# Fitting a Nanobody to a Heme-Binding Protein

The starting design is a 119-residue nanobody that rests its CDR2 and CDR3 loops against a largely helical surface of a heme-binding protein from Actinomycetota. All structures and binding effects here come from prediction, not laboratory measurement.

Target: MEIDLALALDMVEAAKRKAVEIGVPMSIAVLDAGANLLAFNRMDGAELAGPNLAVDKAYTSVTNRIATGELRERIAPDGDLPGMNANGSGRYIAFAGGIPCWDGDSVVGAIGVSGGSWDDDQVCALAAIDVFSKACN

Starting nanobody: EVQLVESGGGLVQAGGSLRLFCAASGFTVSSYIMAWLRQAPGKRREWVALILPKGNTLYAKSVKDRFTISRDNAKNTVSLQMNSLKPEDTAIYFCAKLLYGGYLRPSSWGQGTQVTVSS

Here is the predicted structure of the unmutated complex.
Amino acid sequence: MEIDLALALDMVEAAKRKAVEIGVPMSIAVLDAGANLLAFNRMDGAELAGPNLAVDKAYTSVTNRIATGELRERIAPDGDLPGMNANGSGRYIAFAGGIPCWDGDSVVGAIGVSGGSWDDDQVCALAAIDVFSKACN
Amino acid sequence: EVQLVESGGGLVQAGGSLRLFCAASGFTVSSYIMAWLRQAPGKRREWVALILPKGNTLYAKSVKDRFTISRDNAKNTVSLQMNSLKPEDTAIYFCAKLLYGGYLRPSSWGQGTQVTVSS
């Protein structure tokens, strides 16, 4: 499947609702399979680094077919991709909040969330992925 | 060696309650995303609830406000309080450890505990 704007907006809304529930303002981005930005929201009061981080988390996830939190282990000194995060002109993010959207064996887009702790960012991203997963069946 | 052992399942009448327990060994539950999944006969395994290290939680829509995931760090256990049970909650329930920061992919899970809700 392809993520259309309506689904991307529903994903952003789910992440925002979780962010309100946990009391942490977020920046939230949804990218398509080509890493094009489909939807973005910056909640009032979200930290200044958030918008770039949210987009780059989604970018990392769609282009590398990996959740950004999982990448942390892979770039560690004893991992199988040490130094990979220096590639991509420095855009690759190796901490939680980015998750690829899987349709079977295909990555059809990604969510990126940034504004709190890794835990806060991740739970908001998972709320968006739950919306995607239900639409994908 | 990572092990997860579920318990607390059983037969219960619709509208009743059960509490499931998951005893973990070989890792610290508070360091990972921990989850409950369930699988009804003939259906795919589905997410029920998860808890993140900071304590943030996420629930499937079908169980929100009826189920509560919690964690006891001292005992290294995770539990699922299930209230207002319905026949459609009948399933084998699994406790799972997720990959750090990953999308809903268990790295380990237990053998499961059966929950049967009769009408």

Numbering runs sequentially along each chain, without an antibody scheme. CDR2 meets the target's acidic Asp119 and Asp120 and the neighboring nonpolar Val123, Leu126 and Ala127. CDR3 stretches from target Gly69 across to Ile129. This nanobody is our first working design.

## Trial 1: L58E

If the working design acquires L58E, which way does binding move? Sharply downward, the prediction says. Binder Leu58 lies against target Leu126 and Ala127, and with glutamate no reliable pose emerges. A charge probably sits badly on that nonpolar patch, so leucine stays.

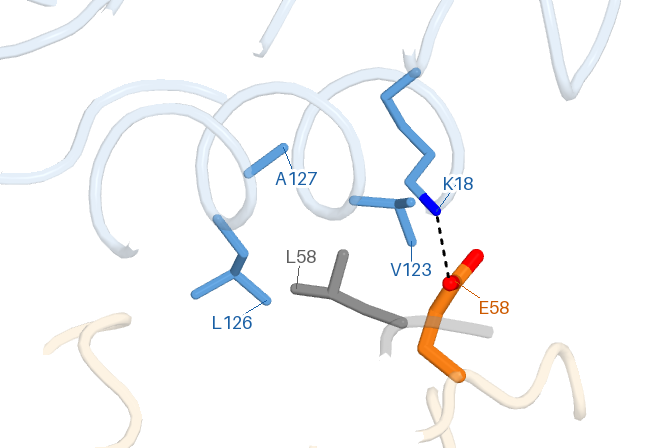
L58E, with the old side chain gray, the new one orange, and target Lys18, Val123, Leu126 and Ala127 blue. In every panel, a dashed line is a polar contact in that particular model; the discussion ignores those that don't recur across predictions.

## Trial 2: N56T+L58Y

Does N56T+L58Y reduce binding? Yes, predicted binding falls steeply. Binder Asn56 hydrogen-bonds to target Asp119 and Asp120, but this variant cannot be placed with confidence. Threonine may be too short, or tyrosine too bulky for Leu58's place. Neither is kept.

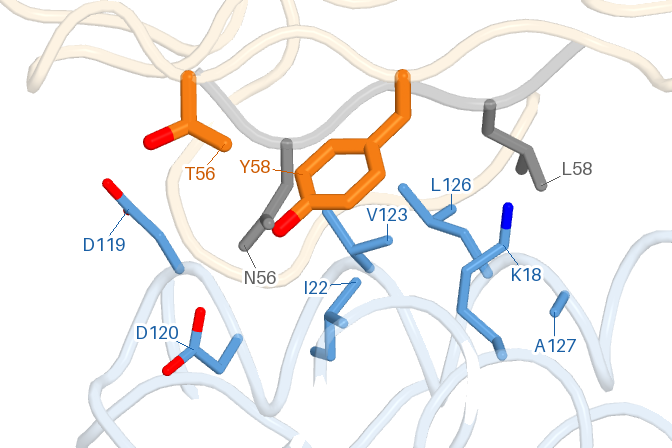
N56T+L58Y beside target Asp119, Asp120, Leu126 and Ala127.

## Trial 3: G101Y+R105K

Suppose we swap in G101Y+R105K: is that an upgrade? No, it is a predicted downgrade, and we leave it behind. Binder Tyr101 reaches target Ala67 and Glu70 but gives up glycine's backbone hydrogen bond to Gln122. Binder position 105 loses only a glancing contact, while Lys54 loses its salt bridge to target Asp120. The new packing apparently fails to repay these losses.

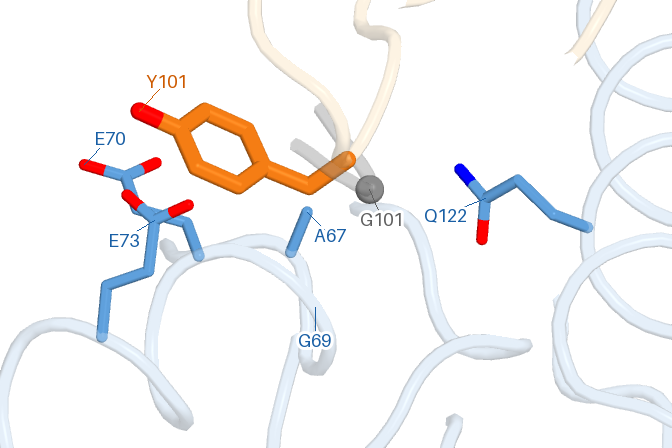
G101Y near target Ala67, Glu70 and Gln122.

## Trial 4: Y103L

True or false: Y103L changes binding very little? False; modelled binding improves. Binder Tyr103 touches target Ile99, Trp102 and Ile129 and hydrogen-bonds to Ser133, whereas leucine settles against Leu126 and Asp130. The backbone bond to target Gln122 passes from binder Gly101 to Tyr100, and binder Leu58 picks up target Lys18. The smaller side chain may let the loop sit better against the helix. Y103L joins the working design.

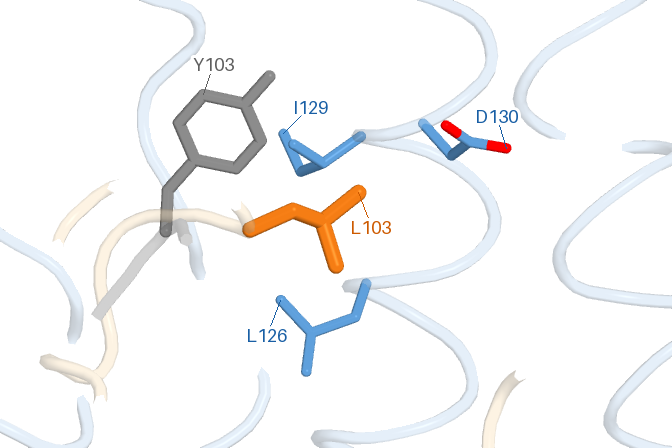
Y103L by target Leu126, Ile129 and Asp130, with the old binder laid onto the new pose.

## Trial 5: K54E

Would you judge that K54E damages binding? It does; computed binding suffers badly, and no dependable pose remains. Binder Lys54 leans on target Asp119 and can form a salt bridge with Asp120. Glutamate brings a negative charge to two others, so repulsion is the likely cause. Lysine stays.

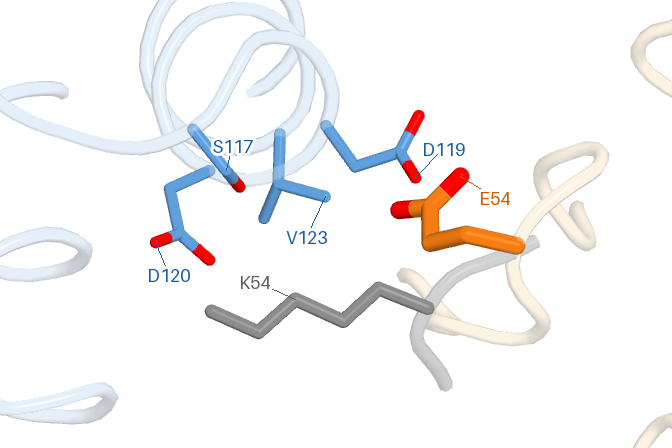
K54E beside target Ser117, Asp119 and Asp120.

## Trial 6: L52H+N56I

Imagine the working design with L52H+N56I: where does binding go? Far downward, in the prediction. Binder Leu52 nestles among target Asp119, Gln122 and Val123, where histidine would be more polar. Isoleucine cannot make the side-chain hydrogen bonds of binder Asn56. Either could explain why the pose becomes uncertain, and both are dropped.

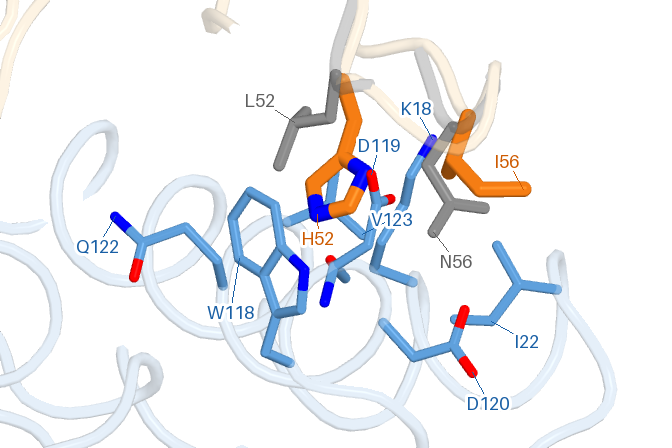
L52H+N56I laid onto the earlier pose, near target Asp119, Asp120, Gln122 and Val123.

## Trial 7: L52Y+L103Y

Does L52Y+L103Y weaken binding? Yes, the predicted loss is large, leaving no trustworthy pose. Binder position 103 returns to the less favored tyrosine, yet that residue docks in the starting design. This suggests that a ring at binder position 52 adds trouble, perhaps by crowding target Gln122 and Val123. Both leucines stay.

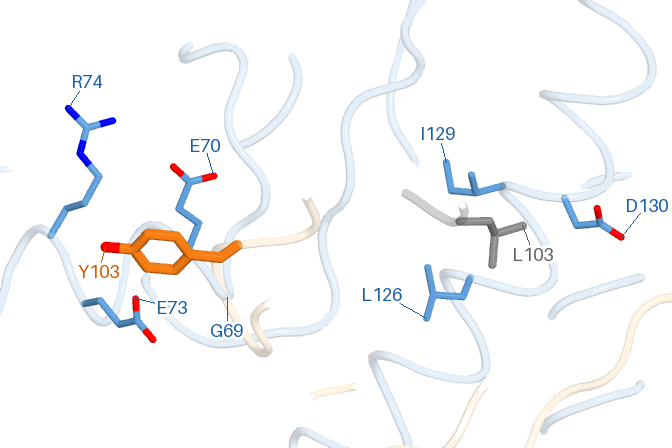
L103Y laid onto the earlier pose, with target Glu70, Leu126, Ile129 and Asp130.

## Trial 8: Y32S+L98I

Would swapping in Y32S+L98I be an upgrade? Yes, a predicted upgrade, and both mutations enter the working design. Neither binder position holds a steady target contact before or after, so the contacts do not explain the gain.

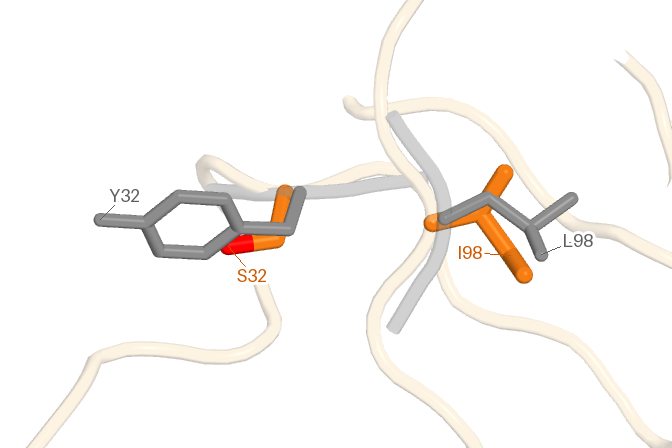
Y32S+L98I, with no target residue close enough to draw.

## Trial 9: L99E+G101S

True or false: L99E+G101S leaves binding about the same? False; modelled binding deteriorates, and the pair is set aside. Binder position 99 has no lasting contact either way. Binder Ser101 grazes target Ala67 and Ile99, as glycine does, along with Glu70 and Pro100. These faint contacts explain little, though the loop may need glycine's flexibility.

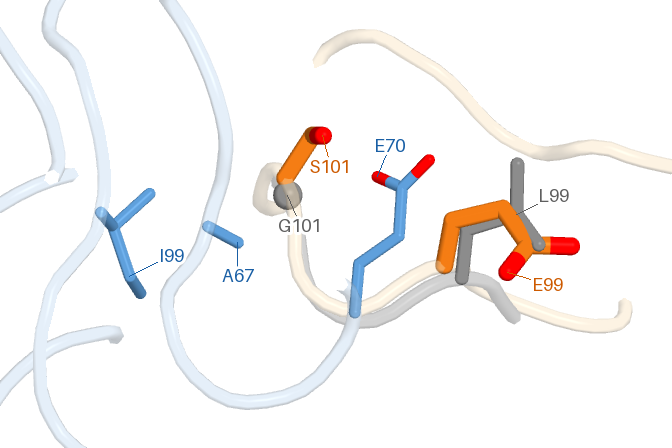
L99E+G101S near target Ala67, Glu70 and Ile99.

## Trial 10: L52M+Y100D

Does L52M+Y100D strike you as damaging? It is; expected binding suffers greatly. Binder Met52 keeps leucine's contacts and adds target Trp118. Binder Asp100 retains the backbone bond to target Gln122 but loses tyrosine's packing against Ala96 and Gln122, and binder Leu50 leaves target Leu126. Lost packing is a plausible cause, although the mutations are not separated. Neither is kept.

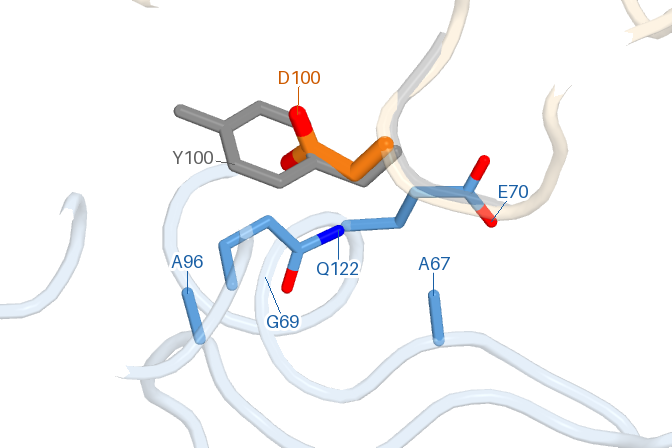
Y100D among target Gly69, Glu70, Ala96 and Gln122.

## Trial 11: K54E+N56T

If the working design takes on K54E+N56T, which way does binding move? Steeply down, by prediction, with no convincing pose. Binder Lys54 and Asn56 both engage target Asp119, and Asn56 also bonds to Asp120. K54E is already harmful alone, so threonine's share is unknown. The working design stands.

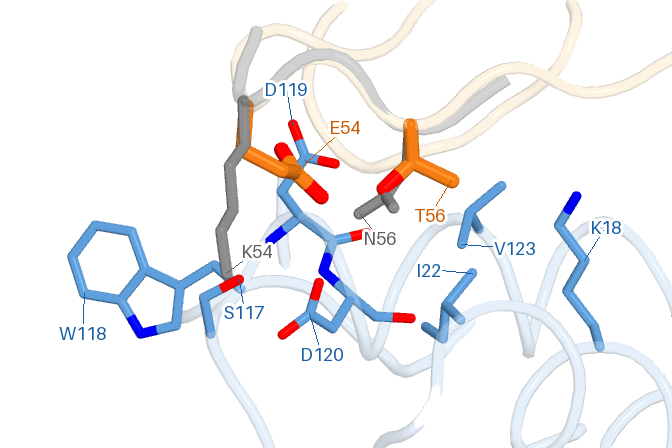
K54E+N56T laid onto the earlier pose, beside target Asp119, Asp120 and Val123.

## Trial 12: Y100G

Does Y100G reduce binding? Yes, computed binding drops heavily. Binder Gly100 still makes the backbone bond to target Gln122, but the packing against Gly69, Ala96 and Gln122 disappears. New contacts from binder Leu99 and Arg105 do not compensate. This site seems to need a side chain to fill it, and glycine is rejected.

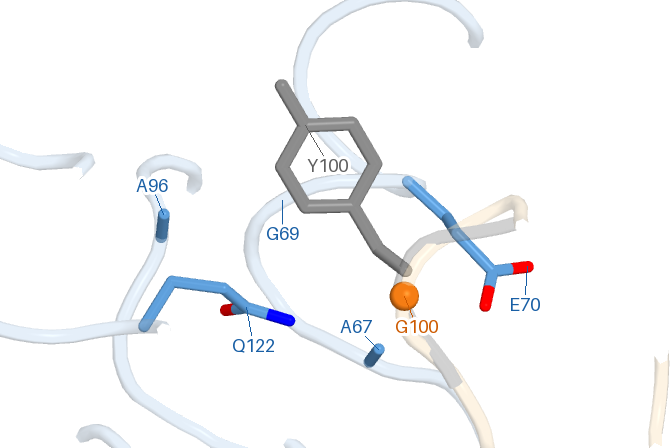
Y100G near target Gly69, Ala96 and Gln122.

## Trial 13: L50Y+N56P

Suppose we introduce L50Y+N56P: is that an upgrade? No, it is a severe predicted downgrade without a reliable pose. Tyrosine may overfill the spot where binder Leu50 meets target Leu126. Proline removes the amide that serves the target's aspartates and may distort CDR2. We keep neither.

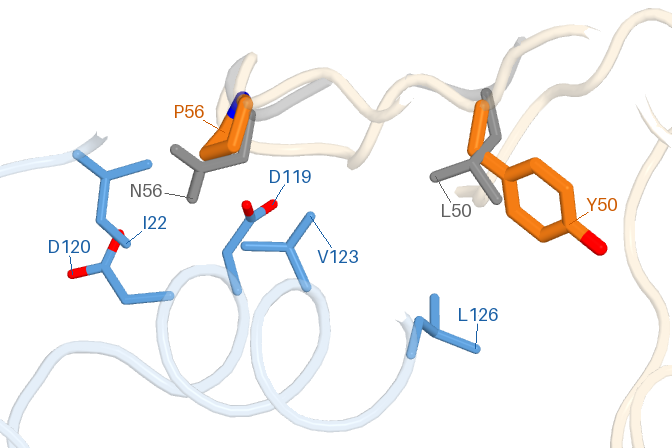
L50Y+N56P laid onto the earlier pose, near target Asp119, Asp120 and Leu126.

## Trial 14: G55N+L58P

True or false: G55N+L58P hardly affects binding? False; predicted binding deteriorates sharply, and the placement becomes uncertain. Binder Gly55 only brushes target Asp119, though it may help the loop turn. Proline could disrupt binder Leu58's fit against target Lys18, Leu126 and Ala127. Both mutations are discarded.

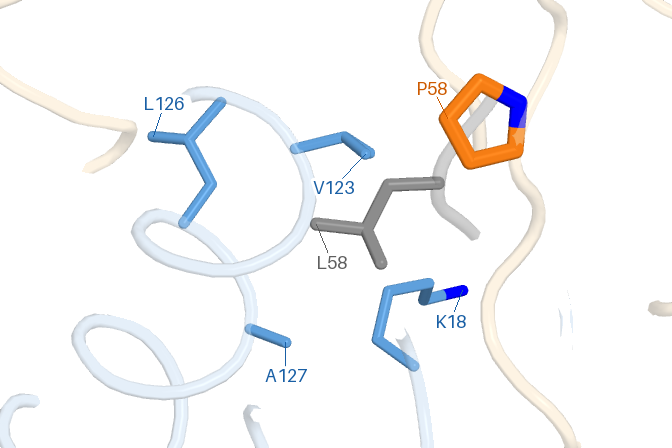
L58P beside target Lys18, Leu126 and Ala127.

## Trial 15: I98L+Y100M

Would you say I98L+Y100M damages binding? It doesn't; modelled binding improves, and both are carried forward. Binder position 98 returns to leucine, still without steady contact. Binder Met100 keeps target Gly69 and Gln122, trades Ala96 for Glu70 and Trp118, and adds a backbone bond to Glu70. Flexible methionine may fit better than a rigid ring, though it is not tested alone.

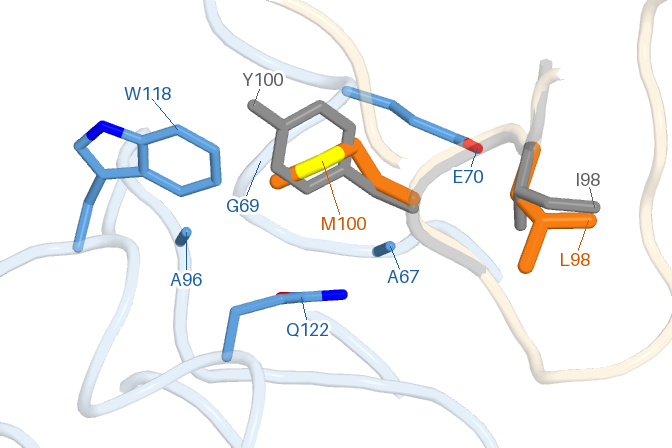
I98L+Y100M with target Gly69, Glu70, Trp118 and Gln122.

## Trial 16: P53V

Were the working design to acquire P53V, where would binding head? Far downward, the prediction says. Binder Pro53 rests against target Trp118, and valine yields no credible pose. Both are nonpolar, so proline's ring shape or backbone restraint probably matters. Proline stays.

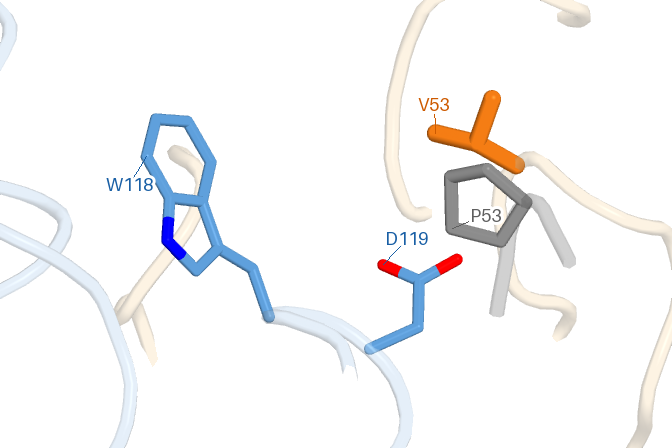
P53V beside target Trp118 and Asp119.

## Trial 17: L58A+L103Y

Does L58A+L103Y lower binding? Yes, predicted binding falls a long way, and no firm pose survives. Alanine is probably too small to cover Leu58's patch, while tyrosine replaces a binder leucine lying along target Leu126, Ile129 and Asp130. Neither is adopted.

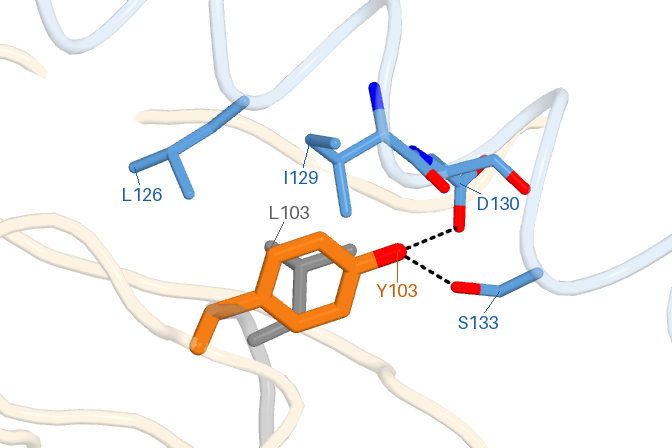
L103Y near target Leu126, Ile129, Asp130 and Ser133.

## What this target wants

The best design is the one from trial 15, which differs from the start by Y32S+Y100M+Y103L. It has a confidently modelled interface and is predicted to bind far better.

Final nanobody: EVQLVESGGGLVQAGGSLRLFCAASGFTVSSSIMAWLRQAPGKRREWVALILPKGNTLYAKSVKDRFTISRDNAKNTVSLQMNSLKPEDTAIYFCAKLLMGGLLRPSSWGQGTQVTVSS

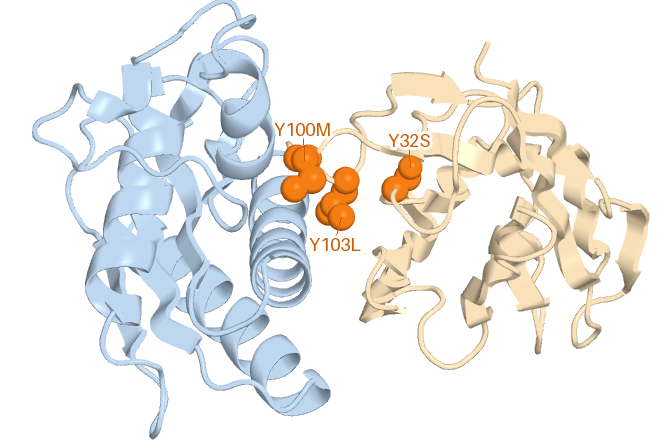
The final complex, target pale blue and binder pale orange, with the side chains changed by Y32S+Y100M+Y103L as orange spheres.

The predictions favor a binder that follows the chemistry of the target helix from Trp118 to Asp130. At its acidic start, they favor positive Lys54 and hydrogen-bonding Asn56 on the binder, with Pro53 against target Trp118. Along its nonpolar face, they favor binder leucines at 50, 52, 58 and 103. The binder's framework contributes too, with Trp47 bonding to target Asp130 and Lys64 pairing with target Glu21.

In CDR3, the favored arrangement is a substantial, largely nonpolar side chain at 100, such as methionine, followed by glycine. The predictions argue against negative charge at binder positions 54 and 58, valine in place of Pro53, and stripping the side chain from 100. Rings at 50 and 52 and replacements for Asn56 or Gly101 also look unfavorable, though that evidence comes only from paired mutations.